The target is a nuclear transport factor 2 family protein from Cytophagales.

Target sequence: MKTNILTLAMSLLLATACQAQSNKEEKLVKQVIMNFSSFGDQQDADGLDKLLDANFRIVMNQLFGSKEVSVMDKTTYLEKIRTKEFGGDKREVKIQNLQIDGKTALARVTLKGTKMTMVSMLQLIKNHAGHWQLVSDLPTIL

Starting nanobody, numbered sequentially along the chain: QVQLQESGGGLVQAGGSLRLSCAASGNGDSIYVMGWYRQAPGKEREFVAAIIGKRYTFYADSVKGRFTISRDNAKNTVYLQMNSLKPEDTAVYYCASLSKGYWGQGTQVTVSS

Modelled complex:
């Protein structure tokens, strides 16, 4: 009986620690998503650079009635932000689904702005240094 | 509210050029994403070109290299330069604010052999 009580107590402590770590990771990923939107609105390319993996890309499928899939890499996206060609909206962010599996995460996010409203499927990775970064954006423009 | 007015259509010989204009009334956020579409008699409206912001452009395959979309933010105007026109380019051309879903009334382009 005492052995069973100690086993149950240790299992509960481990479950609580796992839940606390999961909650922490969720908050970190959500903050990266919120900052991604905020830095875009502020046209802060340096802030965005820190949030984006080197291999970050936006994949645009058949936008506006085009029959093509277009890809914009990180360098091109940041340059559009620096020159103020992109960004400068005022967006309300709604994170509708968020799933974290180890060092990967995936989110469905509505970005409702005055210039444009998008639903983005975002992919994030936790890099070797332990930081969450965006690696993919797959938008639908509403 | 945005109002879009196309102009610059007309009759042109094959191989010729036309420049369509789309004057927008309204705030700049309503024209952030602008596009040109066309509809030939008996056909579905089809995509021609789009522009995000100042210079990020998209084109239908059928017009790449011949058509150029551009904008003049000071005049709140979007352009479609159409070169090397072909009879199959004959259509009503519509300007659209894709940010907000507004459409112009259209301008006729007719390309003769």
């Amino acid at each position: 009986m005492k052995t069973n009580i100690l086993t149950l107590a240790m299992s509960l402590l481990l479950a609580t620690a796992c839940q606390a770590q999961s909650n922490k990771e969720e908050k970190l990923v959500k903050q990266v998503i919120m900052n991604f939107s905020s830095f875009g609105d502020q046209q802060d390319a340096d802030g965005l650079d820190k949030l984006l993996d080197a291999n970050f890309r936006i994949v645009m499928n058949q936008l506006f009635g085009s029959k093509e899939v277009s890809v914009m890499d990180k360098t091109t996206y940041l340059e559009k932000i620096r020159t103020k060609e992109f960004g400068g909206d005022k967006r309300e962010v709604k994170i509708q689904n968020l799933q974290i599996d180890g060092k990967t995460a995936l989110a469905r996010v509505t970005l409702k702005g005055t210039k444009m409203t998008m639903v983005s499927m975002l992919q994030l990775i936790k890099n070797h240094a332990g930081h969450w970064q965006l690696v993919s954006d797959l938008p639908t423009i509403l | 509210q945005v109002q879009l007015q196309e102009s610059g259509g007309g009759l042109v010989q094959a191989g010729g050029s036309l420049r369509l204009s789309c004057a927008a009334s309204g705030n700049g956020d309503s024209i952030y994403v602008m596009g040109w579409y066309r509809q030939a008699p008996g056909k579905e409206r089809e995509f021609v070109a789009a522009i995000i912001g100042k210079r990020y452009t998209f084109y239908a395959d059928s017009v790449k290299g011949r058509f150029t979309i551009s904008r003049d933010n000071a005049k709140n105007t979007v352009y479609l330069q159409m070169n090397s026109l072909k009879p199959e380019d004959t259509a009503v051309y519509y300007c659209a604010s894709l940010s907000k879903g507004y459409w112009g009334q259209g301008t006729q382009v007719t390309v003769s052999s």

All structures and binding outcomes here are computed predictions, with no measurements behind them.

The first variant carried Y56W in the binder's CDR2, where Tyr56 lay against target Met72 and Phe86 and hydrogen-bonded to the Glu85 backbone. The result was a predicted loss, and the starting design remained the baseline. The complex could not be modelled reliably, perhaps because tryptophan was too bulky for this site.

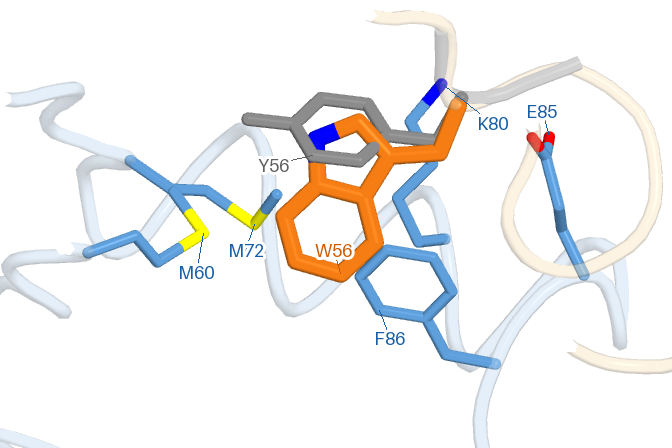
Y56W laid onto the earlier design's pose near target Met60, Met72, Lys80, Glu85 and Phe86, with the old side chain gray, the new one orange and target residues blue. Here and below, any dashes link polar atoms that lie close in one sampled model; some don't hold up in repeat predictions, and the text doesn't count them.

The next variant combined Y32F with Y56K. Tyr32, in CDR1, touched target Lys115 and Met116 and hydrogen-bonded to the Glu85 backbone, while Tyr56 met Met72, Phe86 and Glu85. A large predicted loss followed, with no dependable binding arrangement. Removing a hydroxyl at 32 or putting a charge among hydrophobic residues at 56 could each have contributed.

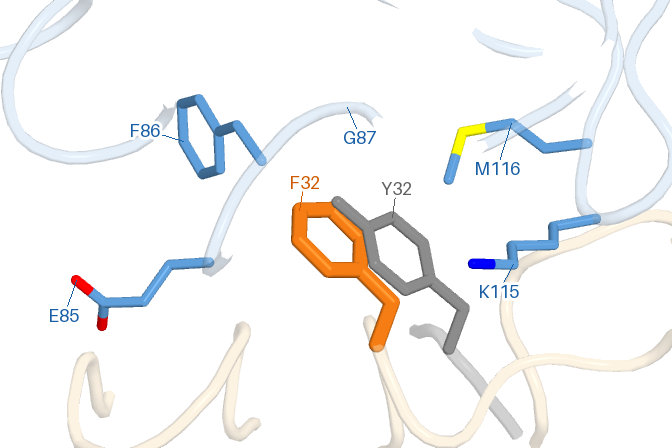
Y32F beside target Glu85, Phe86, Gly87, Lys115 and Met116.

L98Q and S99N changed CDR3, where Leu98 rested on target Phe64 and Ser99 hydrogen-bonded to the Lys115 backbone. This pair brought a large predicted loss. The binder's placement became uncertain, possibly because polar glutamine suited the phenyl ring poorly or asparagine could not reproduce serine's bond.

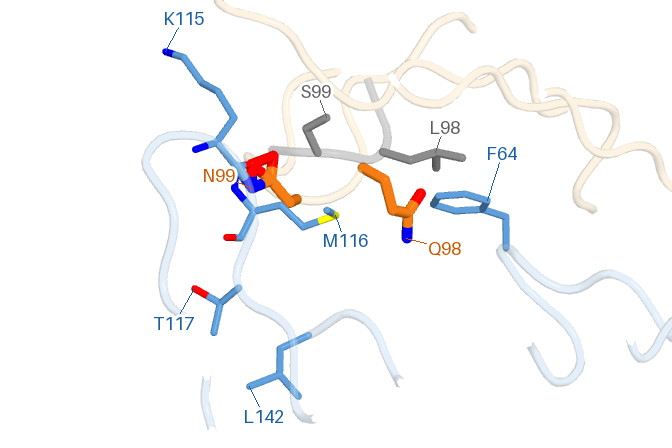
L98Q and S99N near target Phe64, Lys115, Met116 and Leu142.

L98V came with K100H, replacing the leucine on target Phe64 and a lysine that hydrogen-bonded to the Thr114 backbone. The variant gave a predicted gain and became the baseline. Val98 and His100 kept the same partners, so the contacts did not explain the improvement or assign it to either replacement.

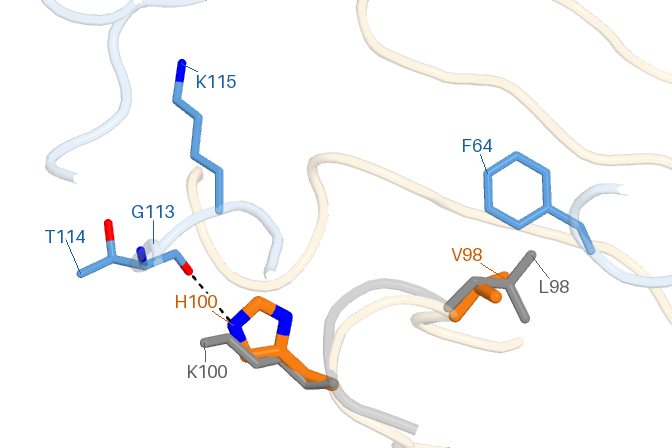
L98V and K100H with target Phe64, Thr114 and Lys115.

I52M and Y56F were made together in CDR2. Ile52 touched only target Phe64, and Tyr56 now lay against Met60, Met72 and Phe86 while bonding to the Glu85 backbone. A predicted gain carried both forward. Met52 reached Phe86 and Met116 as well as Phe64, and Phe56 kept the tyrosine's contacts and added Lys80. Flexible methionine probably filled the hydrophobic surface more fully, although the two effects were not separated.

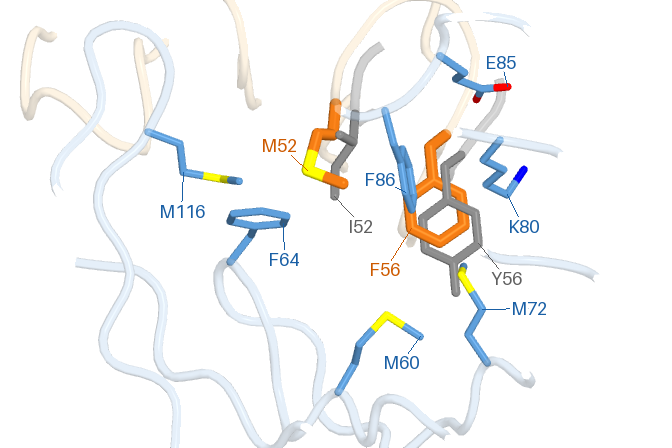
I52M and Y56F among target Met60, Phe64, Met72, Lys80, Phe86 and Met116.

G28P replaced a CDR1 glycine that had no consistent contact with the target. Predicted binding was essentially unchanged, and the baseline stood. Proline also stayed clear of the target, which may explain the tolerance, although binder Ser99 lost its bond to the target's Lys115 backbone.

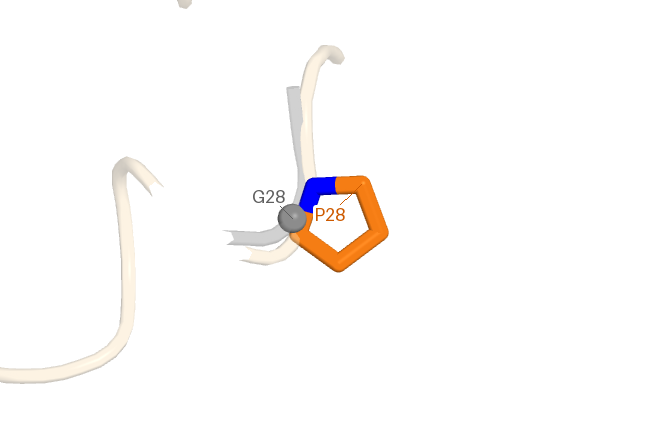
G28P, with no target residue close enough to be drawn.

D29R was paired with F56V. Asp29, in CDR1, hydrogen-bonded to target Thr114 and touched Lys115, while Phe56 spanned Met60, Met72, Lys80 and Phe86 and bonded to the Glu85 backbone. The predicted loss was large. The binder shifted, Arg29 made no lasting contact, and Val56 retained only Phe86. Binder Met52 also left target Phe64, and a new salt bridge from binder Glu44 to target Lys67 did not compensate. Valine was probably too small, and arginine may have been repelled by Lys115.

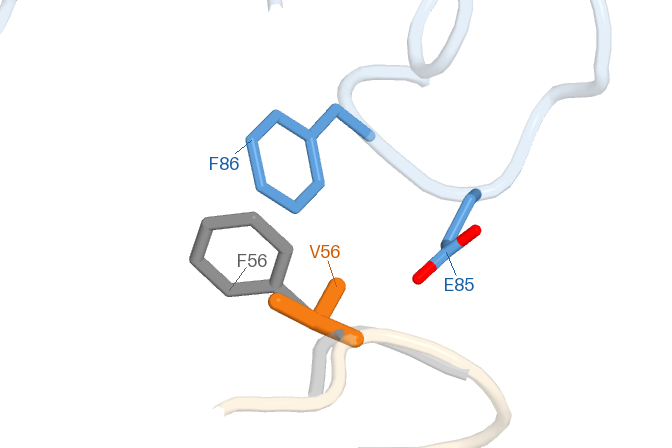
F56V near target Glu85 and Phe86, with the old binder laid onto the new pose.

S30T and F56L altered a CDR1 serine with no regular target partner and, again, the ring spanning target Met60, Met72, Lys80 and Phe86. This too produced a large predicted loss. Thr30 made no stable contact, Leu56 touched only Glu85 and Phe86, and binder Asp29 lost Thr114 and Lys115. Together with the valine result, this suggested that position 56 needed a ring's reach, though neither replacement was tested alone.

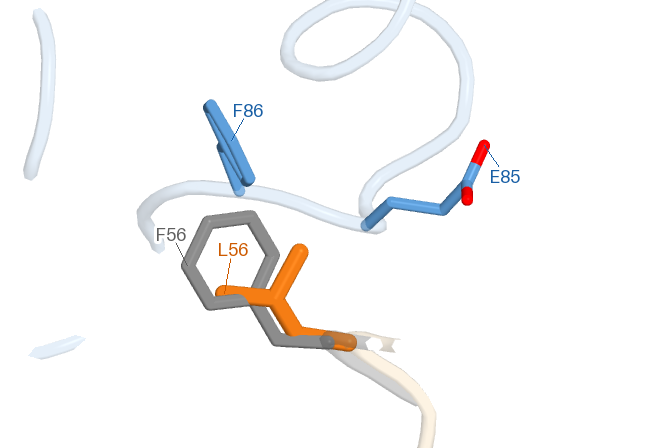
F56L near target Glu85 and Phe86, with the old binder laid onto the new pose.

G53A added a methyl group to a CDR2 glycine that had no persistent target contact. It yielded a predicted gain and joined the baseline. Ala53 settled against target Glu85, likely filling a small gap, and alanine may also have stiffened the loop. The gain came even though binder Tyr32 and Ser99 lost their hydrogen bonds to the target backbone.

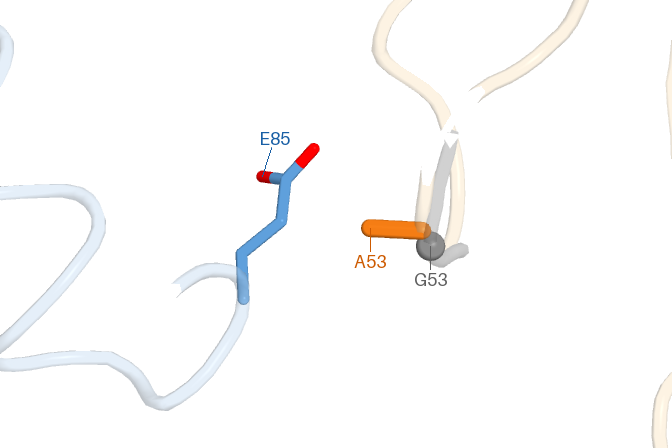
G53A next to target Glu85.

V98L and H100K restored the original CDR3, replacing the valine on target Phe64 and the histidine bonded to the Thr114 backbone. The reversal was a predicted loss. Leu98 still met Phe64, but Lys100 only grazed Thr114. The weakened contact may have mattered, as may leucine's different shape.

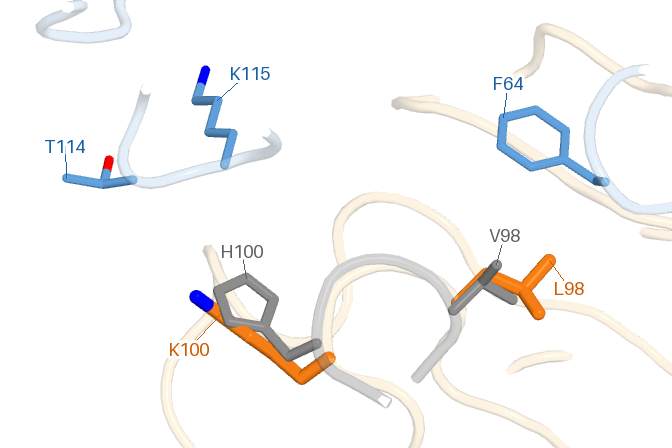
V98L and H100K with target Phe64, Thr114 and Lys115.

D29S replaced the aspartate that hydrogen-bonded to target Thr114 and lay against Lys115. On its own, it caused a predicted loss. Serine kept those contacts, and binder Ser99 even regained its backbone bond, so the contacts offered no explanation. One possibility was that aspartate's negative charge had helped near Lys115.

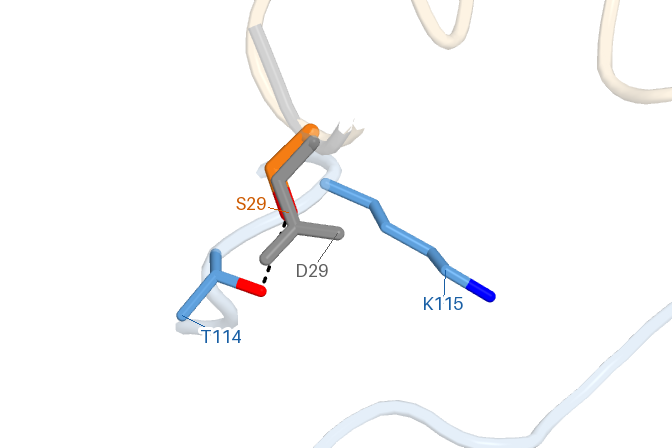
D29S beside target Thr114 and Lys115.

R55H changed the CDR2 arginine that formed a salt bridge with target Glu85. There was no appreciable predicted change, and the baseline kept Arg55. His55 made a backbone hydrogen bond with Glu85 instead, and binder His100 picked up target Lys115. The salt bridge therefore appeared replaceable.

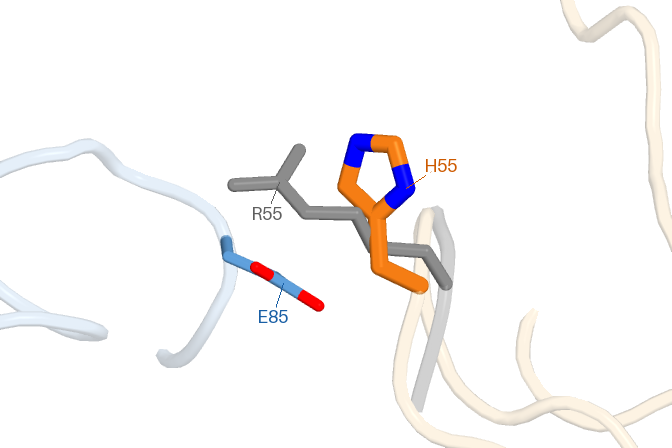
R55H next to target Glu85.

A50V and F58L changed two CDR2 residues touching target Phe64, with Phe58 also meeting Leu63. The outcome was a predicted loss. Val50 still reached Phe64, but Leu58 held only Leu63. Binder Phe47 also lost Phe64, and binder Ala53 lost Glu85. Removing a ring or crowding the site with valine may have disturbed the pocket around Phe64.

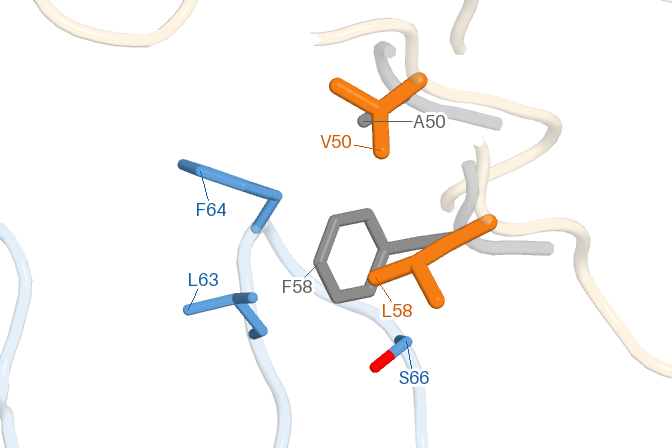
A50V and F58L around target Leu63, Phe64 and Ser66.

A53Y and H100S replaced the alanine against target Glu85 and the histidine bonded to the Thr114 backbone. A large predicted loss resulted, and no trustworthy complex emerged. Tyrosine may have overfilled a space that suited a methyl group, though the change to serine could also have been responsible.

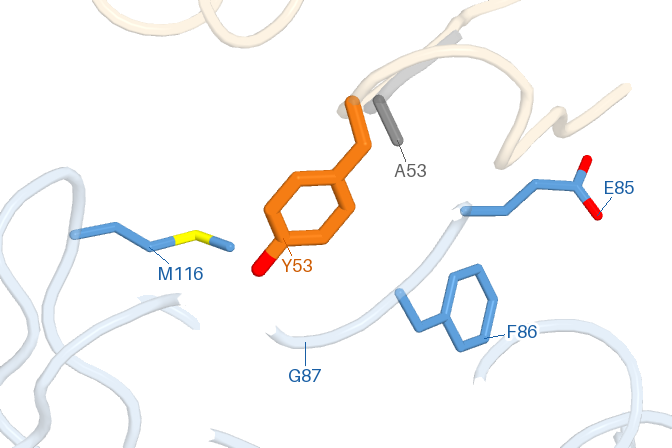
A53Y near target Glu85, Phe86, Gly87 and Met116.

Y32P and Y59L removed two tyrosines. Tyr32 lay on target Lys115 and Met116, whereas Tyr59, in CDR2, only brushed Ser66. The variant showed a large predicted loss and could not be placed on the target with confidence. Proline at 32 seemed the likelier cause, since it removed a contacting ring and restricted the backbone, but Leu59 could not be excluded.

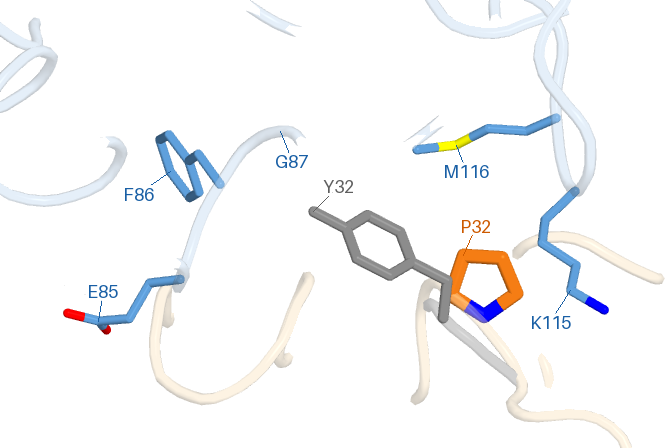
Y32P beside target Glu85, Phe86, Gly87, Lys115 and Met116.

F56Y and H100K returned two starting residues, replacing the ring on target Met60, Met72, Lys80 and Phe86 and the histidine bonded to Thr114. Predicted binding held about level, so the baseline stayed. Tyr56 kept the packing without the Glu85 backbone bond, Lys100 bonded to the Thr114 backbone, and binder Ala53 gained target Phe86. This hinted that Met52 and Val98 had mattered more than their companions in the earlier gains, without proving it.

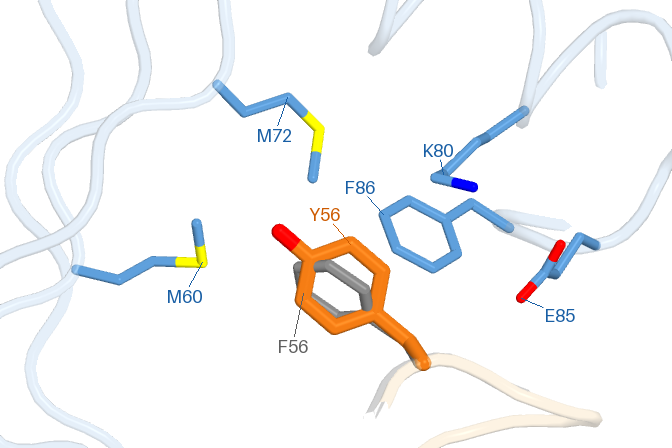
F56Y among target Met60, Met72, Lys80, Glu85 and Phe86.

The best design carried I52M, G53A, Y56F, L98V and K100H. It showed a large predicted gain over the start, with a moderately confident modelled interface.

Final sequence: QVQLQESGGGLVQAGGSLRLSCAASGNGDSIYVMGWYRQAPGKEREFVAAIMAKRFTFYADSVKGRFTISRDNAKNTVYLQMNSLKPEDTAVYYCASVSHGYWGQGTQVTVSS

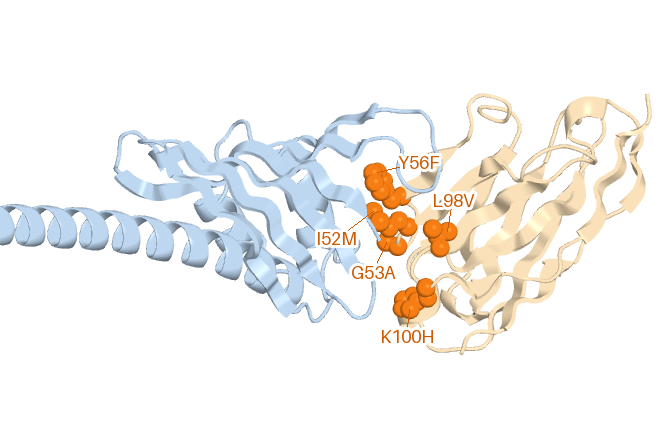
The final complex, with the target pale blue, the binder pale orange and side chains that differ from the start as orange spheres.

The predictions favored a binder that covered two hydrophobic areas of this target. Target Phe64 was surrounded by binder Val33, Phe47, Ala50, Met52, Phe58 and Val98, with Tyr37 bonding to its backbone. The area around target Met60, Met72 and Phe86 preferred phenylalanine or tyrosine at binder position 56, and Met52 linked the two. At the edges, the predictions favored a small alanine at 53, aspartate at 29 near target Thr114 and Lys115, and retaining Tyr32. Position 55 accepted arginine or histidine, and position 100 could bond to target Thr114 with histidine or lysine.

The clearest replacements to avoid, each a predicted loss alone, were tryptophan at 56 and serine at 29. Evidence from paired replacements also argued against aliphatic or charged residues at 56, bulk at 53, a polar residue at 98, proline at 32 and losing the ring at 58.